The site on maize chloroplastic solanesyl diphosphate synthase 2 poses a problem of mixed chemistry: a binder must cover aromatic and aliphatic side chains spread across helices while accommodating the charged and polar groups beside them.

Target sequence: MYAYGRNLGLSFQVVDDMLDFTQSAEQLGKPAASDLAKGNLTAPVIFALQSEPELREIIDSEFSDTDSLAAAIELVHRSGGIRRAHELAREKGDLAIQNLQCLPRSDFRSALEKMVEYNLEGIE

Starting minibinder, 93 residues: SKEKRRELRRKLFKIFLKIQLLLEMGESGEFDSDEAFEELEEALKEAERILDGGPDKDDKLKELVKLMKKAVKDGDEEAAQDALAAFVNRVLQ

The two are predicted to dock like this:
């Protein structure tokens, strides 16, 4: 059971990170890419850093230029970082379902399975 | 609106994930019980605030939160699991 909560929690956090990049401020109630603007490294950015060395420089400069945040967002999209984050969220969701196989069938187990499905609906 | 309802559901989902994790840690004995109780109480208070401020006044959801609080306080694992399952199913319908 503890592994389920940890795996689903990781999946949920990755989904939340992805939505920060992909949804408008009206949908989230906050500015797009707000975690990146604060210097918080989230899954899409971490994946992008593997293939976009220019992104490291922008982050280290703390977005000193007016267009630095927009350039960083474009680099994250171009790198495939969002797609790789989606794959990670799916992987952790699948592990969470696997963690439930030790439980007898019940309304409780079914509810935990539905939580995984609900989490992933936001990115599919 | 559909998007405001979706945002509300995500907030409730995050809170229930935290509640489930804290219950799992408390059952395993990996967590100080006083700290676990405080974190659970805060999570349940947040769920109540969201339900009070939501567009739908769903008294059943509020009742399920109260049942979960009592089950946690009493150490009644079966009641806590039942309340959680009912809550998840009602939120996601």
């Amino acid at each position: 059971m503890y592994a389920y909560g940890r795996n689903l929690g990781l999946s949920f956090q990755v989904v939340d990170d992805m939505l920060d990049f992909t949804q408008s401020a009206e949908q989230l109630g906050k500015p797009a890419a707000s975690d990146l603007a604060k210097g918080n490294l989230t899954a899409p950015v971490i994946f992008a850093l593997q293939s976009e060395p220019e992104l490291r420089e922008i982050i280290d400069s703390e977005f000193s230029d007016t267009d630095s945040l927009a350039a960083a967002i474009e680099l994250v999209h171009r790198s495939g970082g969002i797609r790789r984050a989606h794959e990670l969220a799916r992987e952790k969701g699948d592990l969470a379902i696997q963690n439930l196989q030790c439980l007898p069938r019940s309304d409780f187990r079914s509810a935990l399975e539905k939580m995984v499905e609900y989490n992933l609906e936001g990115i599919e | 609106s559909k998007e405001k309802r979706r945002e509300l559901r995500r907030k409730l989902f995050k809170i229930f994930l935290k509640i489930q994790l804290l219950l799992e840690m408390g059952e395993s004995g990996e967590f100080d019980s006083d700290e676990a109780f405080e974190e659970l109480e805060e999570a349940l208070k947040e769920a109540e605030r969201i339900l009070d401020g939501g567009p739908d006044k769903d008294d059943k959801l509020k009742e399920l939160v109260k049942l979960m609080k009592k089950a946690v306080k009493d150490g009644d694992e079966e009641a806590a699991q039942d309340a959680l399952a009912a809550f998840v199913n009602r939120v996601l319908q």

All structures and binding effects here come from computation, not measurement.

The binder starts with helices 1 and 4 against the site. Its Phe13, Leu17 and Val88 meet hydrophobic target residues, while its Arg10 pairs with target Asp16. Every swap is made in the binder, on the best design so far, called the parent.

In round 1, the model says that alanine in place of Val88 likely diminishes binding. The helix 4 valine rests against target Ala111 and Met115, and the variant finds no reliable pose. A lone methyl probably underfills this spot.

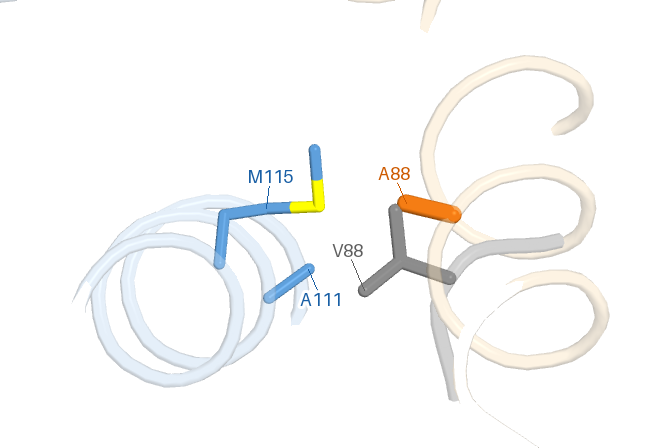
Alanine in place of Val88 near target Ala111 and Met115, with the old side chain gray, the new orange and target residues blue. Each close-up shows one of several predicted models, with close polar atoms joined by dashes; the text goes by what most predictions agree on, which may be fewer bonds.

In round 2, tyrosine in place of Glu41 presumably leaves binding on par with the parent. Neither side chain steadily reaches the target from helix 2, and the swap is not kept.

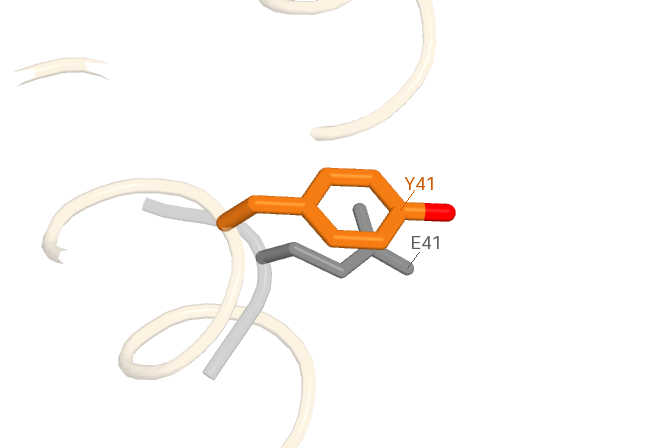
Tyrosine in place of Glu41, with no target residue close enough to draw.

With aspartate in place of Glu7, phenylalanine of Arg10, histidine of Phe13 and aspartate of Glu30, predicted recognition in round 3 is poorer. The pose becomes uncertain, perhaps because the set removes a salt bridge to target Asp16 and puts a more polar ring beside target Met115 and Tyr118.

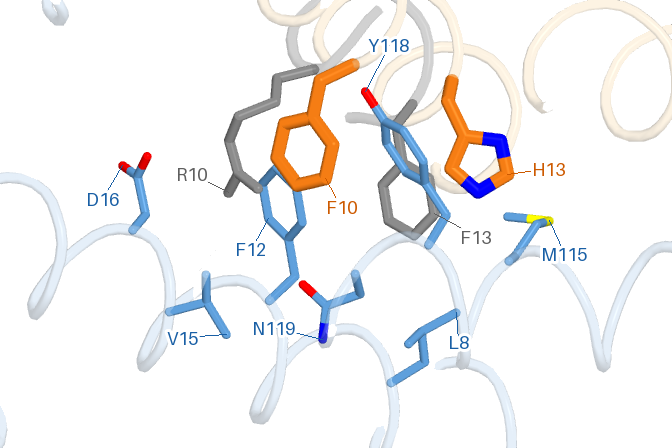
Histidine and phenylalanine in place of Phe13 and Arg10, overlaid on the parent's pose near target Phe12, Asp16 and Tyr118.

Round 4 puts leucine in place of Gly26 and isoleucine in place of Leu84, and the predicted effect is to strengthen binding. Ile84 settles against target Phe108, which leucine only grazes, and binder Ala85 gains contact with target Asp107. Leu26 makes no steady contact but may stabilize helix 1. Both swaps carry forward.

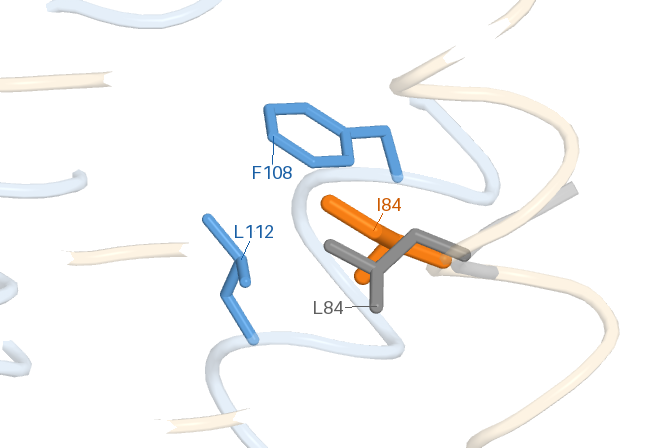
Isoleucine in place of Leu84 near target Phe108 and Leu112.

When round 5 models arginine in place of Glu24, glutamine of Glu30, and phenylalanine of both Gln81 and Leu92, the complex is greatly destabilized. No dependable pose remains. Binder Glu24 hydrogen-bonds to the backbone of target Gly5, so its charge reversal is one suspect.

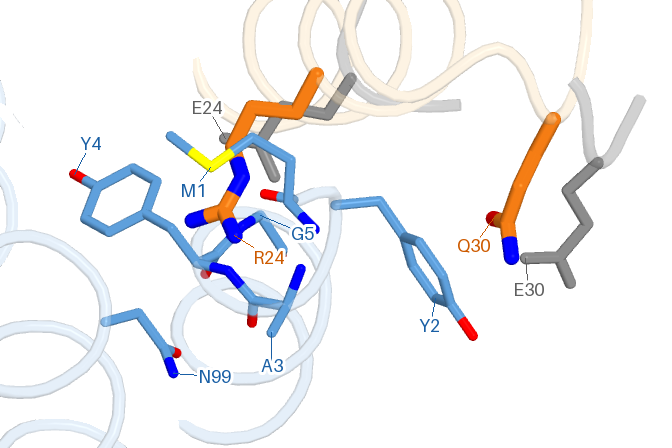
Arginine and glutamine in place of Glu24 and Glu30, overlaid on the parent's pose near target Met1, Tyr2 and Gly5.

The round 6 variant, with asparagine in place of both Gln20 and Leu92, aspartate of Glu27 and serine of Ala85, is predicted to bind less tightly. Its placement is unresolved. Binder Leu92 lies against target Lys114 and Tyr118, packing that a small amide probably cannot reproduce.

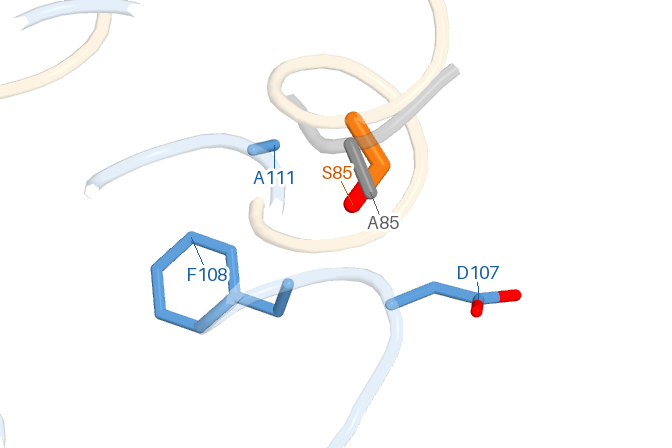
Serine in place of Ala85 near target Asp107, Phe108 and Ala111.

Round 7 combines glutamine in place of Lys14, asparagine of Gln81, arginine of Ala85 and alanine of Asn89, which the model says likely diminishes binding sharply. No clear pose emerges. The set removes Lys14's salt bridge to target Asp16 and Asn89's hydrogen bond to target Lys114, either of which could matter.

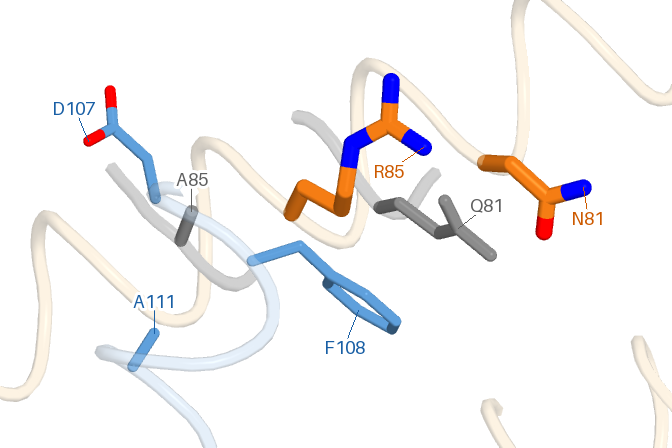
Arginine and asparagine in place of Ala85 and Gln81 near target Asp107 and Phe108.

In round 8, methionine in place of Gln81 presumably makes a far inferior binder. Glutamine leans on target Phe108, whereas the variant cannot be placed reliably. Methionine usually suits aromatic neighbors, so the contacts do not explain this.

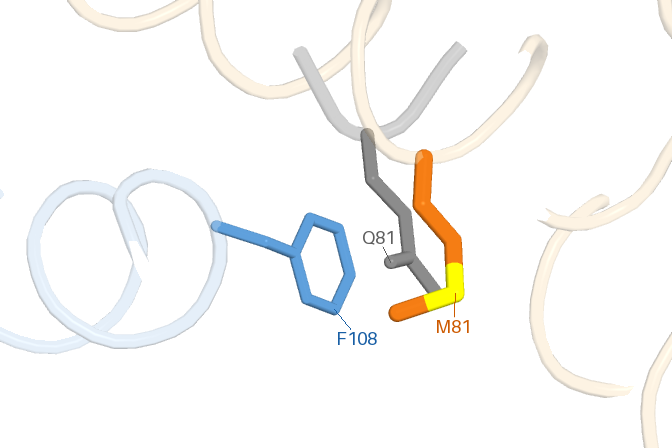
Methionine in place of Gln81 beside target Phe108.

With tyrosine in place of Phe13, proline of Glu24, and aspartate of both Glu30 and Asn89, predicted recognition in round 9 is much poorer. The pose is uncertain. Proline may distort helix 1 near target Met1 and Tyr2, and the tyrosine hydroxyl may suit the surroundings of target Met115 poorly.

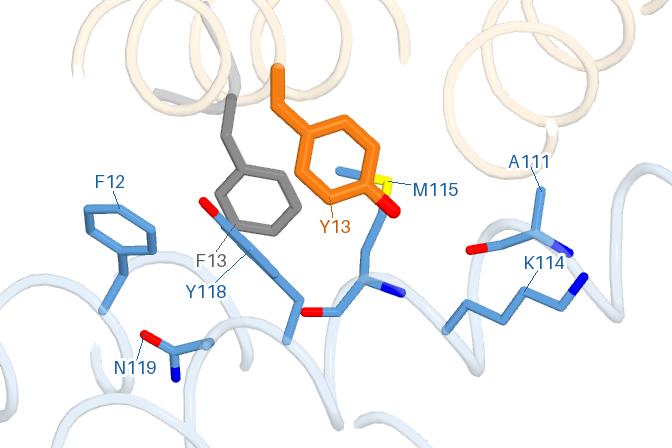
Tyrosine in place of Phe13, overlaid on the parent's pose near target Phe12, Met115 and Tyr118.

Round 10 puts methionine in place of both Arg10 and Gln81, asparagine of Leu17 and valine of Gln20, and the computed effect is to strengthen binding. Met10 gives up the salt bridge but spans target Phe12, Tyr118 and Asn119. Asn17 hydrogen-bonds to the backbone of target Gly5, plausibly offsetting the cost of burying an amide. Val20 and Met81 both touch target Phe108, while binder Arg6 gains hydrogen bonds to the backbone of target Tyr118 and Asn119. All four swaps carry forward, and the contrast with round 8 suggests that Met81 depends on its company.

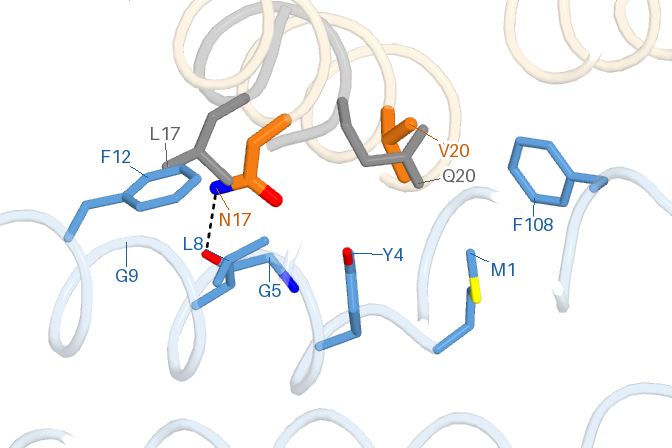
Asparagine and valine in place of Leu17 and Gln20 near target Gly5, Leu8, Phe12 and Phe108.

When round 11 models alanine in place of Met81, the complex is strongly destabilized. Alanine still touches target Phe108, but binder Val20 no longer does, probably leaving the ring less covered.

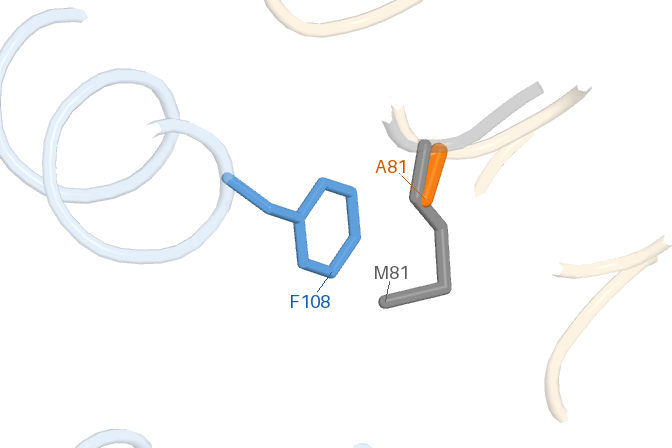
Alanine in place of Met81 beside target Phe108.

The round 12 variant, with proline in place of Glu3, tyrosine of Arg6, leucine of Phe13 and phenylalanine of Asn17, is expected to bind far less tightly. Phe17 touches more of the target, but the hydrogen bonds from binder Arg6, Arg9 and Asn17 disappear, and Leu13 misses target Met115. Broader packing apparently does not compensate.

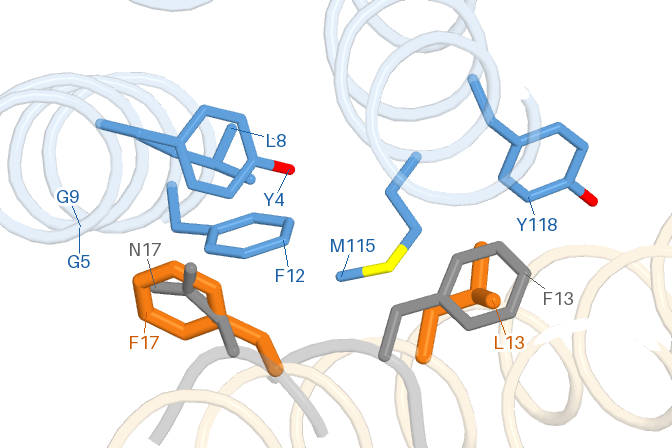
Phenylalanine and leucine in place of Asn17 and Phe13 near target Gly5, Phe12, Met115 and Tyr118.

In round 13, the model says that methionine in place of Lys69 likely diminishes binding. The pose shifts, and binder Arg6 releases target Tyr118 and Asn119. Neither side chain engages the target from helix 3, so the cause is unclear.

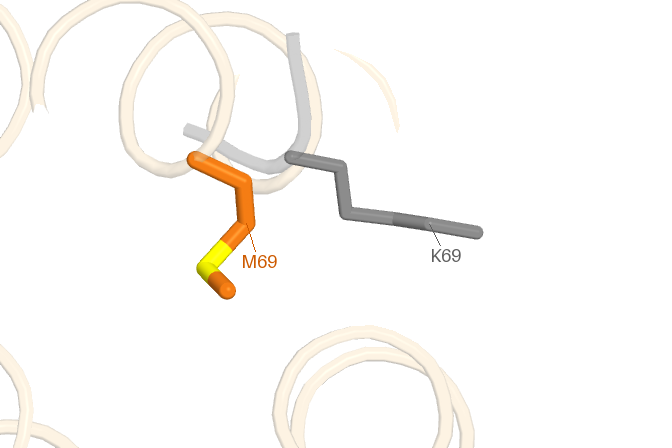
Methionine in place of Lys69, with no target residue close enough to draw.

In round 14, histidine in place of Phe13, serine of Asn17, tyrosine of Glu24 and leucine of Val88 presumably make a far inferior binder. There is no trustworthy pose. Two side chains that meet target Met115 change together, and serine may be too short to reach target Gly5.

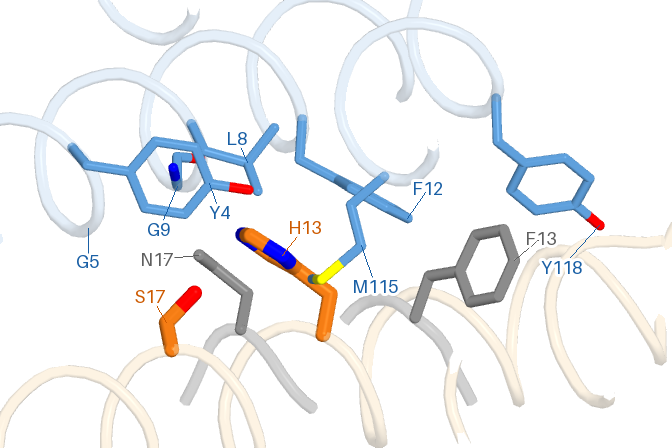
Serine and histidine in place of Asn17 and Phe13 near target Gly5, Met115 and Tyr118.

With aspartate in place of Glu3, lysine of Met10, glutamine of Lys14 and methionine of Leu92, predicted recognition in round 15 is much poorer. Lys10 takes over the salt bridge to target Asp16, while Gln14 loses steady contact. In the shifted pose, binder positions 6 and 10 both leave target Tyr118 and Asn119, which may explain the loss.

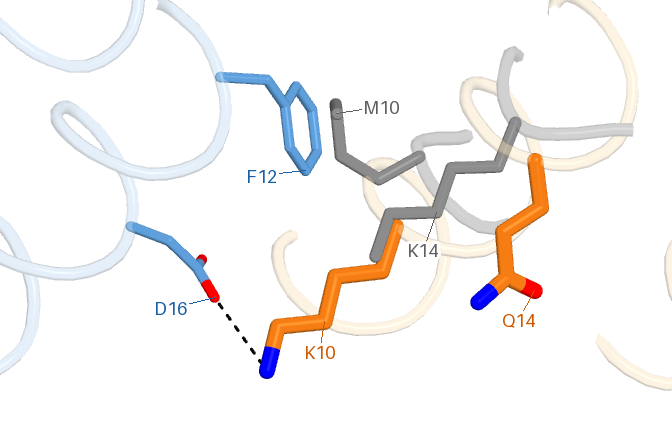
Lysine and glutamine in place of Met10 and Lys14 near target Phe12 and Asp16, with the parent overlaid on the new pose.

Round 16 puts arginine in place of Lys14, methionine of both Phe16 and Glu24, and serine of Met25, and the predicted effect is to weaken binding. Arg14 preserves the salt bridge and Met24 adds packing. Likelier costs are that Ser25 abandons target Tyr2 and binder Arg6 loses its bonds to the target backbone.

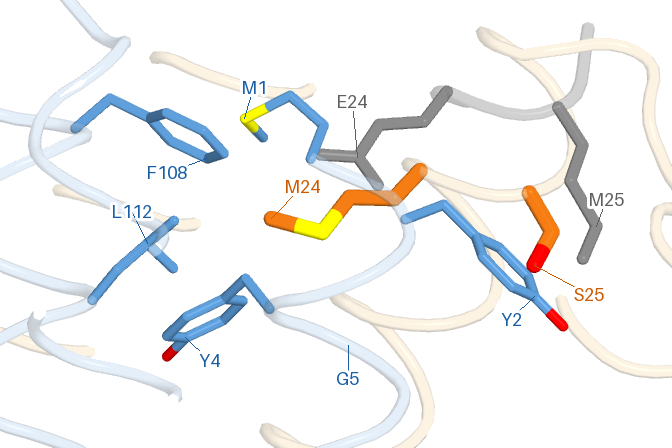
Methionine and serine in place of Glu24 and Met25 near target Met1, Tyr2, Tyr4 and Phe108.

When round 17 models phenylalanine in place of Met81, the complex is stabilized. The new ring meets target Phe108, which gains binder Ala85 as a neighbor and loses binder Ile84. Aromatic packing plausibly outweighs the losses, including binder Arg9's hydrogen bond to target Tyr118. This variant becomes the parent.

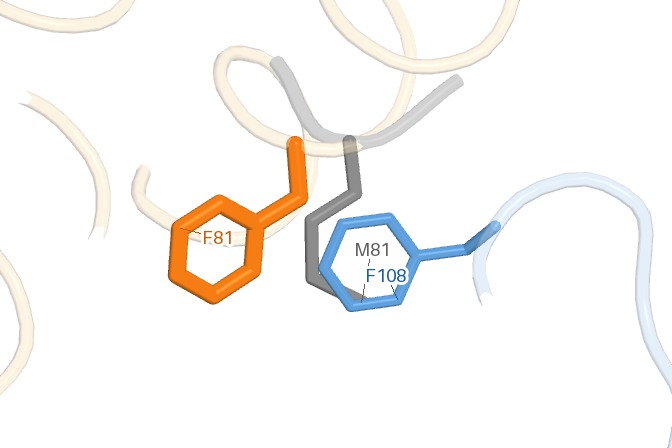
Phenylalanine in place of Met81 beside target Phe108.

The round 18 variant, with isoleucine in place of both Phe16 and Leu21, tyrosine of Phe31 and methionine of Phe81, is predicted to bind more tightly. Ile16 sits against target Met115, which phenylalanine only brushes, and Ile21 keeps contact with target Tyr2 and Gly5. Binder Arg9 regains its hydrogen bond, while Tyr31, in a loop, makes no steady contact. A better fit along helix 1 may outweigh giving up Phe81. All four swaps are kept.

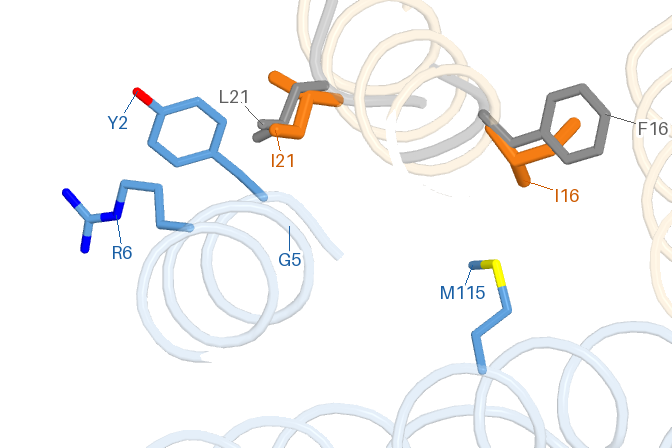
Isoleucine in place of Leu21 and Phe16 near target Tyr2, Gly5 and Met115.

Round 19 combines asparagine in place of Met10, tyrosine of Phe13, proline of Ile21 and aspartate of Glu24, which the model says likely diminishes binding greatly. The pose shifts: Tyr13 leaves target Met115 and Tyr118 for target Gly9 and Phe12, Asn10 hardly engages, and binder Arg6 loses its backbone partners. Pro21 makes no steady contact and probably disrupts helix 1.

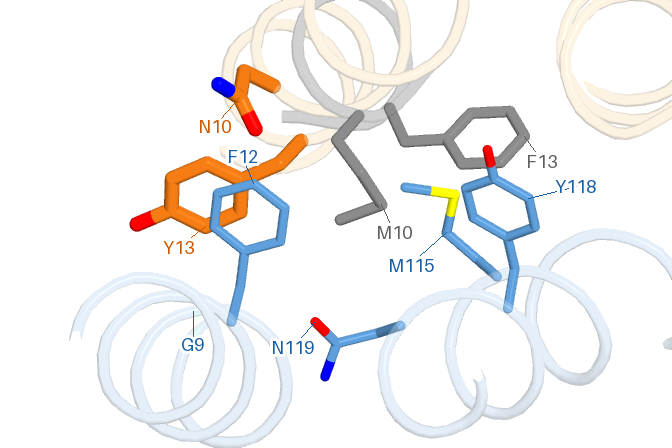
Tyrosine and asparagine in place of Phe13 and Met10 near target Gly9, Phe12, Met115 and Tyr118.

The best design comes from round 18, with a confidently modeled interface and far better predicted binding than the start.

Final sequence: SKEKRRELRMKLFKIINKIVILLEMLESGEYDSDEAFEELEEALKEAERILDGGPDKDDKLKELVKLMKKAVKDGDEEAAMDAIAAFVNRVLQ

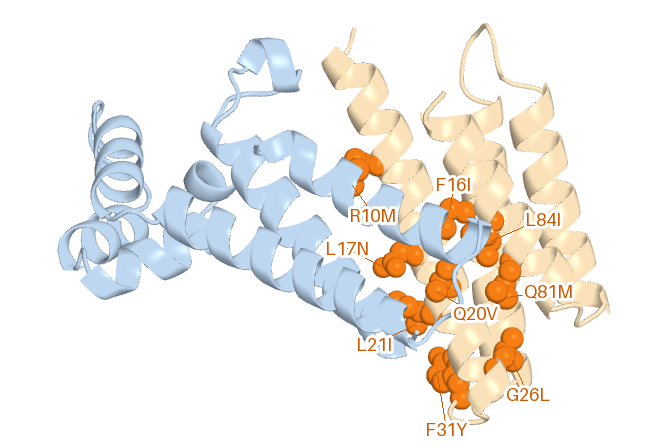
The final complex, with the target pale blue, the binder pale orange and side chains that differ from the start as orange spheres.

The predictions favor a hydrophobic center on the binder: Met10 against target Phe12 and Tyr118, and Phe13, Ile16 and Val88 around target Met115. Binder Ile21 and Met25 cover target Tyr2, and binder Leu92 flanks target Tyr118. Binder positions 81 and 84 cover target Phe108. With the round 10 swaps present, position 81 favors phenylalanine over methionine, and methionine well over alanine.

The favored polar contacts run from binder Arg6 and Asn17 to the target backbone, from Arg9 to target Tyr118, from Lys14 to target Asp16 and from Asn89 to target Lys114. The predictions disfavor alanine at binder position 81 or 88, and methionine introduced alone at 81 in the earlier setting. Less certainly, since these changes never come in isolation, they also disfavor polar rings at position 13, prolines in helix 1 and poses that pull binder Arg6 away from target Tyr118 and Asn119.